Single edits to a minibinder against Mucorineae glutathione transferase

Target, glutathione transferase from Mucorineae: MDKITLYYFLVANKVTLARGENVKLMLVDAGLDHKYVRVERDEWPNIKGKLQEKGAHSCTLPYIEVDNQRFFKTVPIMRYISTKLDGKYHGSTPEENQLLDVVCEVSDVWFDHLKISFAGSEEVKDNYTNNTLPAQIEMFEKFYADCKGPYLLGEKITYPDFLVYHMIDDGGAREKLKGTAPNLVKFVEAFEERPNIKNYLVSLA

Starting binder and initial template: GLDFSDALSSPEAFRRYLSQFSPDGLQDLIILFNGEPLDPDNFDRDDFRDFFRSVFRDDPEQLEALDRNADELYDLFMDYLR

Predicted structure:
């Protein structure tokens, strides 16, 4: 896979926030050389204009650039990367891949709640922490309990695992898993011990 | 607690919803939902409808309310951002 450039906003000065981190984690795990360009809010109109001149019809962030081609939308980007790596992060059957699609969609619902919490007042944030978050943890614990683990489909990591890991970390779930979500604990521990992930996480400390 | 089940049903409910976000918070929310920032010179009524359709995608009653009230709510939204 040729050199990849990932583009995403710097939201609230947090480098690991939101959709960009989903793609970043997969690039890191795959050992793919890449550059991460953070886009300032006022730079975007000029960048969007240039993308449109080159024929892009869905000009949003995140996007990746590979060999003068651009690819948009978080999960479609992750599926593209996996496909280019001979299905490295895909399931082996239509049934498994259908479950991956389900978990991506359900993870998007959790992310919608997190977006609102991130952007909202302290009252909005408290509602997320006290009501929304416990329900999300319970649901995802059930998904991860269906297989022996540690990942969604078992021993092989697949692209939704990167979404779920990021939601646990960015969504404030990490400190609430013990005692209630043993399969998610097992998942997080396994994810963070992946060699390239471990090195990346150390570099953020 | 906090209840947004009628957020798009009237100007009063929408002002209550908006009050939970600063103007900068709404900019962040648009970036997170749309994948691009709000451009106030080019954010029209269709952009407004699309944004709130994505925020309330799981609430058919509020999506219907948006269809009824969009023009008035758009004016309130743009006034709030100024």
């Amino acid at each position: 896979m040729d050199k990849i450039t990932l583009y995403y906003f710097l939201v609230a000065n947090k480098v690991t926030l939101a959709r960009g981190e989903n793609v970043k984690l997969m690039l890191v795990d795959a050992g793919l050389d890449h550059k991460y360009v953070r886009v300032e809010r006022d730079e975007w109109p000029n960048i969007k204009g240039k993308l449109q001149e080159k024929g892009a019809h869905s000009c949003t962030l995140p996007y990746i650039e590979v060999d003068n081609q651009r690819f948009f939308k978080t999960v479609p980007i992750m599926r593209y990367i996996s496909t280019k790596l001979d299905g490295k992060y895909h399931g082996s059957t239509p049934e498994e891949n259908q479950l991956l699609d389900v978990v991506c969609e359900v993870s998007d619902v959790w992310f919608d709640h997190l977006k609102i919490s991130f952007a909202g007042s302290e009252e909005v944030k408290d509602n997320y922490t006290n009501n929304t978050l416990p329900a999300q943890i319970e649901m995802f614990e059930k998904f991860y309990a269906d297989c022996k683990g540690p990942y969604l489909l078992g021993e092989k990591i697949t692209y939704p695992d990167f979404l779920v890991y990021h939601m646990i970390d960015d969504g404030g779930a990490r400190e609430k898993l013990k005692g209630t979500a043993p399969n998610l604990v097992k998942f997080v521990e396994a994810f963070e011990e992946r060699p390239n992930i471990k090195n990346y996480l150390v570099s953020l400390a | 607690g906090l209840d947004f089940s009628d957020a798009l049903s009237s100007p009063e409910a929408f002002r209550r919803y908006l009050s939970q976000f600063s103007p900068d918070g709404l900019q962040d929310l648009i970036i997170l939902f749309n994948g691009e920032p709000l451009d106030p010179d080019n954010f029209d009524r269709d952009d407004f409808r699309d944004f709130f359709r994505s925020v309330f995608r799981d609430d058919p009653e509020q999506l219907e309310a948006l269809d009824r009230n969009a023009d008035e709510l758009y004016d309130l939204f743009m006034d709030y951002l100024r």

All structures and binding outcomes here are computed predictions, not measurements.

1. Predicted binding after L2E is far worse than that of the template. The binder's L2, in a loop, rests against target E123 and V124. Glutamate makes a backbone hydrogen bond to E123, but it also brings two negative charges together, which probably adds to the cost of losing the leucine's packing. Binder F4 also loses contact with target V124, and binder Q20 its hydrogen bond to target E123.

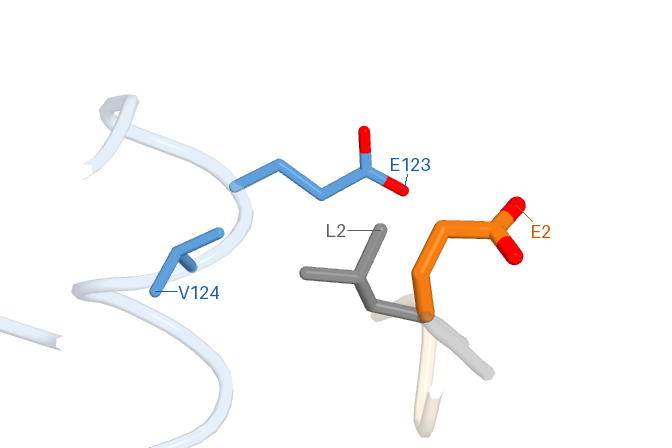
L2E with target E123 and V124, showing the old side chain in gray, the new one in orange and target residues in blue. Only one of the repeated predictions is pictured each time, with dashes for its possible hydrogen bonds; the text follows the consensus of the predictions, so the two can differ.

2. E36D is predicted to be about equivalent to the template and is not kept. Either acid at this loop position forms a hydrogen bond to target W44 and a salt bridge with target K48, while the packing shifts from W44 to K48. The shorter side chain appears to reach well enough in this setting.

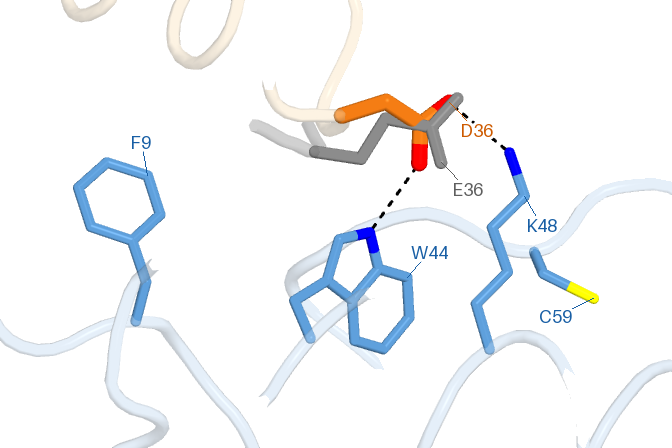
E36D with target F9, W44, K48 and C59.

3. Judged against the template, the L29H variant's modelled hold on the target is far looser. L29, in the binder's second helix, nestles against target K115, I116 and A119. Histidine is more polar and differently shaped, and may suit this largely nonpolar contact poorly. The variant cannot be placed reliably, so its contacts are unknown.

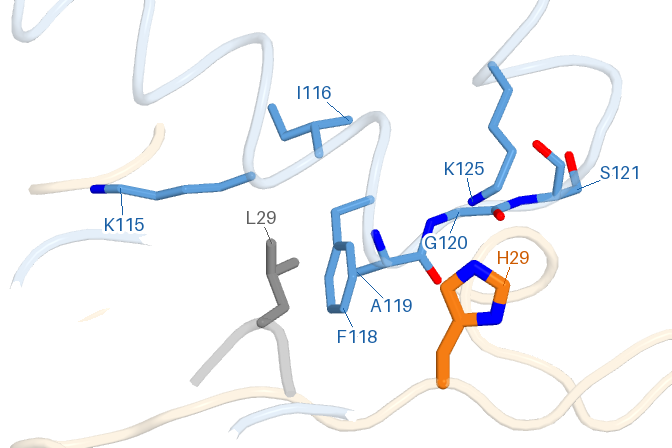
L29H overlaid on the template's pose, with nearby target residues including K115, I116 and A119.

4. With L29S, binding is expected to be far worse than the template's, and again no dependable bound arrangement emerges. Small, polar serine probably cannot cover the surface that leucine buries on target K115, I116 and A119. The bulk of a ring is therefore unlikely to be the only way to disrupt this position.

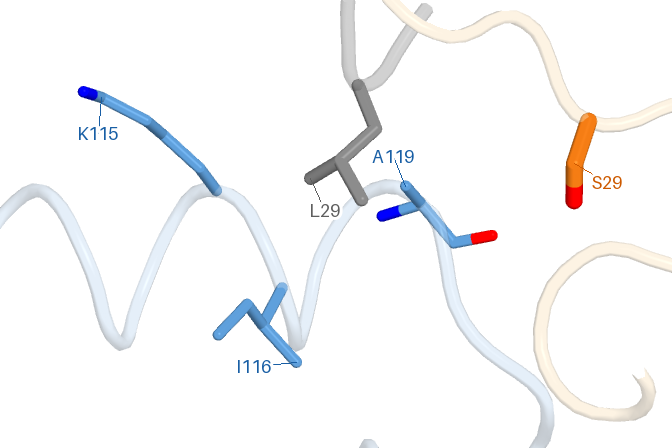
L29S overlaid on the template's pose, with target K115, I116 and A119.

5. For L2R, the prediction falls far below the template. Arginine only grazes target E123 and gives up the leucine's contact with target V124. Binder Q20 gains packing against target S121 but loses its hydrogen bond to E123. Since both charges fare badly at position 2, the loss of nonpolar packing is the likelier common cause.

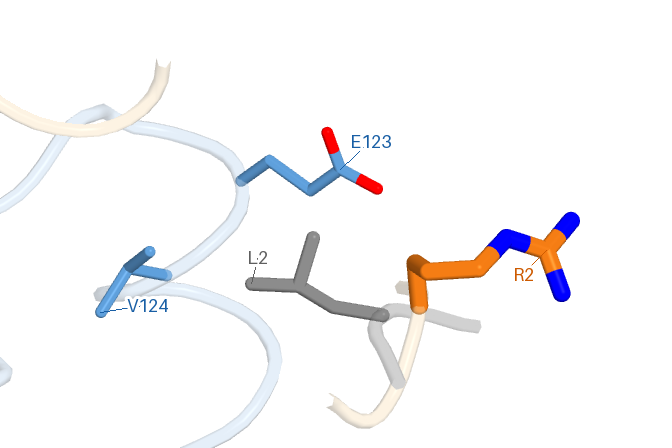
L2R with target E123 and V124.

6. The F33D variant is predicted to grip the target far more loosely than the template does. In the binder's second helix, F33 lies against target D112 and K115. Aspartate removes the broad aromatic surface and could put a negative charge beside D112. Either might explain the result, but the variant's placement is too uncertain to tell.

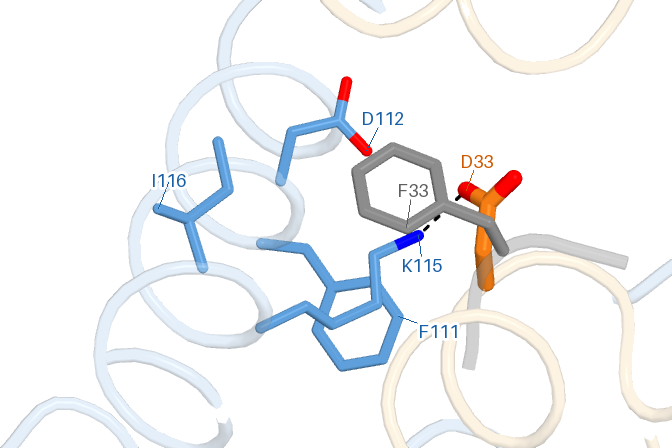
F33D with target F111, D112, K115 and I116.

7. Computed binding after L32E is worse than that of the template. L32, also in the binder's second helix, contacts target K115 and F118. Glutamate keeps K115, loses F118 and forms a salt bridge with target R41, while binder L2 picks up target N127. The new charge pair apparently does not repay the loss of hydrophobic contact with the aromatic ring.

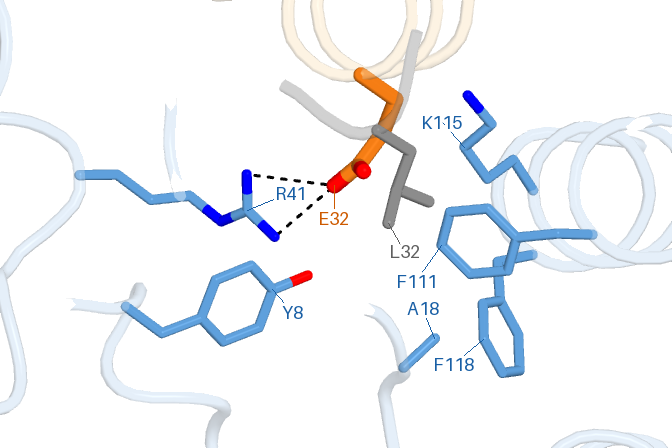
L32E with nearby target residues including R41, K115 and F118.

8. F21M gives a far worse prediction than the template. The binder's F21 extends from a loop onto target I116, A119 and G120, whereas methionine finds no lasting contact. Binder Q20 loses hydrogen bonds to target S121 and E123, binder D28 leaves target F118, and binder D28 and L32 now touch target V11. The rigid ring may hold this part of the interface in position in a way that a flexible hydrophobic chain cannot.

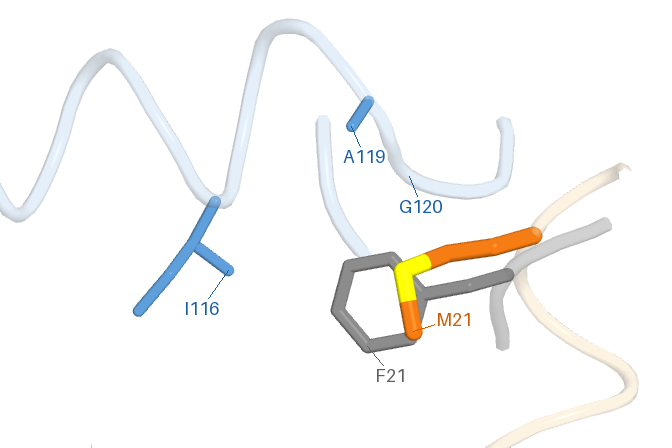
F21M with target I116, A119 and G120.

9. Relative to the template, the L29Y variant's predicted hold is far looser. It has no reliable bound position to compare with the leucine's fit against target K115, I116 and A119. Tyrosine is larger and carries a hydroxyl group. Together with histidine and serine, it suggests that this site needs both the size and the nonpolar character of leucine.

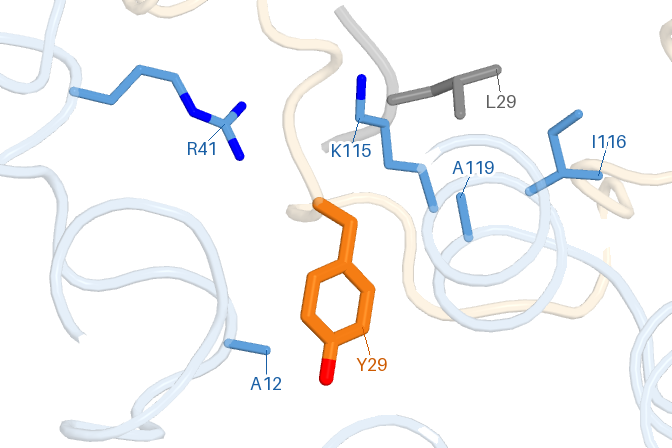
L29Y overlaid on the template's pose, with target A12, R41, K115, I116 and A119.

10. After L2H, modelled binding is worse than the template's. Histidine merely brushes target E123 and lacks the leucine's contact with target V124, and binder Q20 again loses its hydrogen bond to E123. The penalty is smaller than with glutamate or arginine, but all three edits suggest that leucine's packing helps seat this end of the interface.

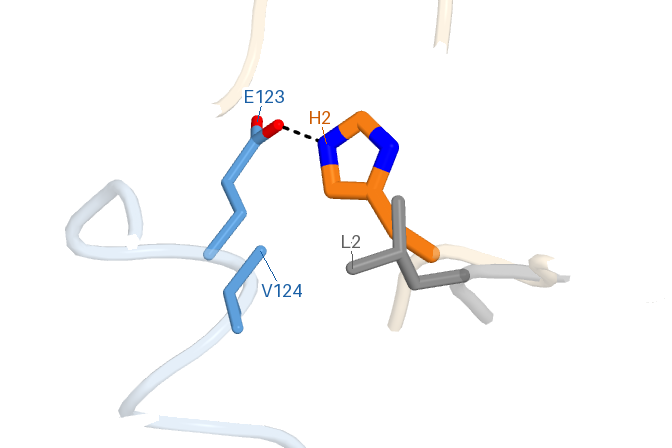
L2H with target E123 and V124.

11. D28E is predicted to bind better than the template and becomes the new template. In the binder's second helix, D28 forms a salt bridge with target R41 and touches target F118. Glutamate keeps the bridge without the F118 contact, and binder L2 gains contact with target N127. The extra methylene may let the charges pair more comfortably, though the contacts do not clearly explain the gain.

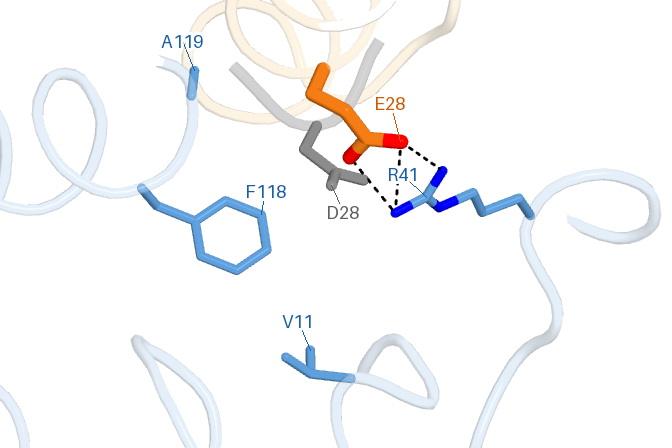
D28E with target V11, R41, F118 and A119.

12. Judged against the template that now carries D28E, the E36D variant's computed hold is looser. Here binder E36 makes only the salt bridge with target K48. Aspartate retains it and adds a hydrogen bond to target W44, while binder F4 loses contact with target V124. The local contacts do not account for the decline. The same edit is neutral in variant 2, so its effect may depend on the surrounding sequence.

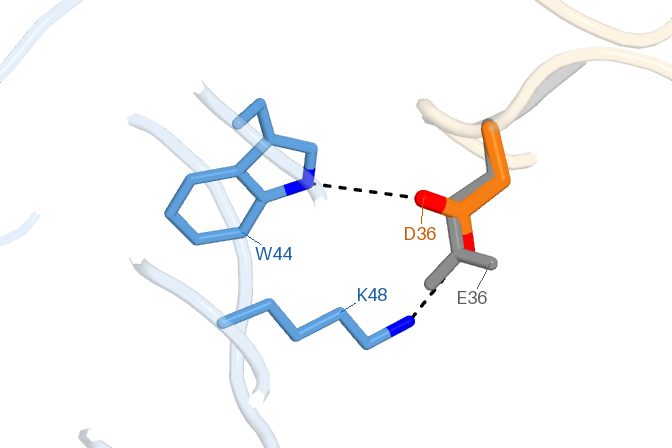
E36D with target W44 and K48.

13. Predicted binding after Q20G is on par with that of the template, which stays unchanged. Q20, in the binder's first helix, makes a backbone-to-backbone hydrogen bond with target S121, hydrogen-bonds further to target S121 and E123, and touches target V124. Glycine keeps the backbone pairing and makes another backbone hydrogen bond to S121, while binder L2 loses target N127. The main chain seems to matter more here than the side chain.

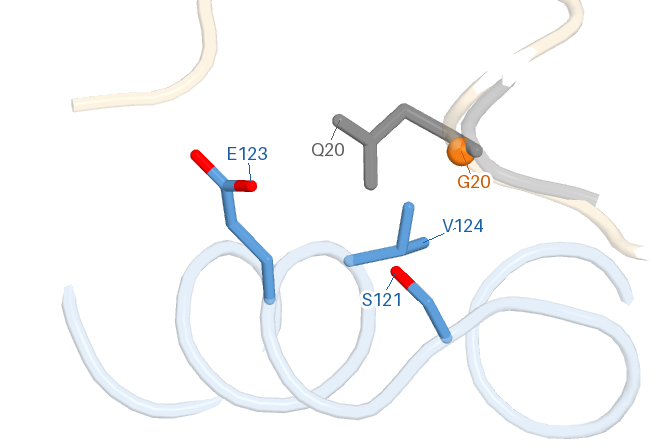
Q20G with target S121, E123 and V124.

14. I31F improves on the template's predicted binding and is carried forward alongside D28E. In the template, I31 of the binder's second helix touches target R41. Phenylalanine reaches both R41 and target F9, and binder P37 gains contacts with target R41 and P45. The larger, flat ring plausibly suits a surface formed by an aromatic side chain and an arginine.

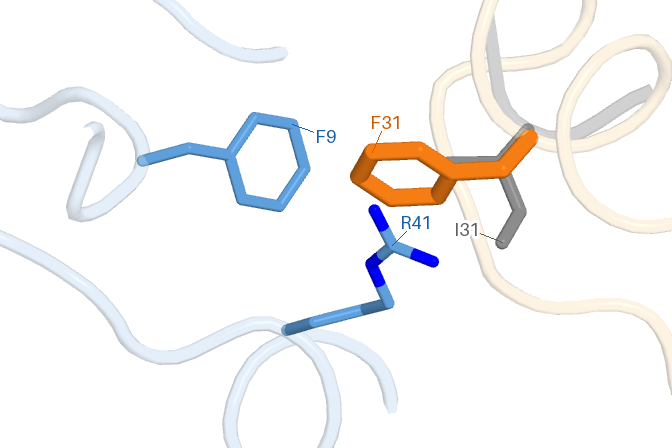
I31F with target F9 and R41.

15. Against this template, the F4L variant's expected hold is neither firmer nor looser, and the edit is not kept. The binder's loop residue F4 only skims target V124, and leucine makes no persistent contact. There appears to be little interaction here to lose.

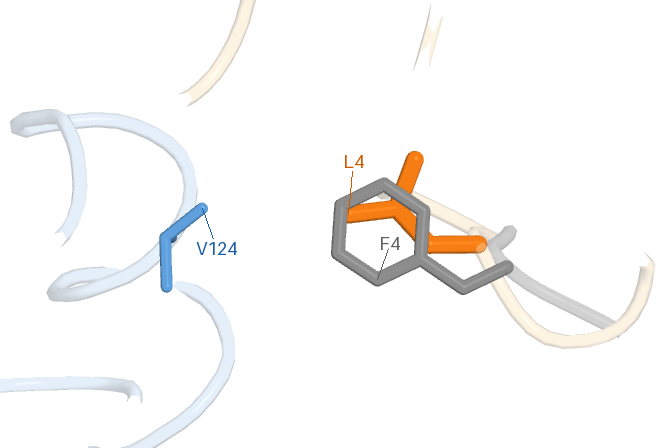
F4L with target V124.

The best design is D28E+I31F. It has a confidently modelled interface and is predicted to bind far better than the starting binder.

Final sequence: GLDFSDALSSPEAFRRYLSQFSPDGLQELIFLFNGEPLDPDNFDRDDFRDFFRSVFRDDPEQLEALDRNADELYDLFMDYLR

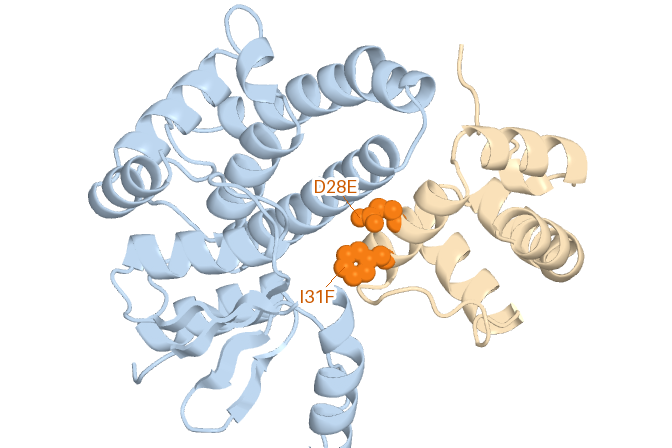
The whole final complex, with the target in pale blue, the binder in pale orange and the side chains changed by D28E+I31F as orange spheres.

The predictions favor a hydrophobic core in which binder F21, L29, L32 and F33 cover the target stretch from D112 to G120, with phenylalanine at 21 and 33 and leucine at 29 and 32. On one side of this core, they favor leucine at binder position 2 against target E123, V124 and N127. On the other, they favor an aromatic ring at 31 against target F9 and R41, with binder P37 near target R41 and P45.

Salt bridges complete the modelled interface. Binder position 28 pairs with target R41, preferably as glutamate, and binder E36 pairs with target K48. Binder R57, untested here, pairs with target D112. Binder position 20 appears to contribute mainly backbone hydrogen bonds to target S121, and position 4 tolerates leucine.

The predictions disfavor polar or charged replacements at binder positions 2, 29, 32 and 33, even where a new salt bridge forms. They also disfavor a bulky tyrosine at 29, a flexible methionine at 21, and aspartate at 36 once D28E is present.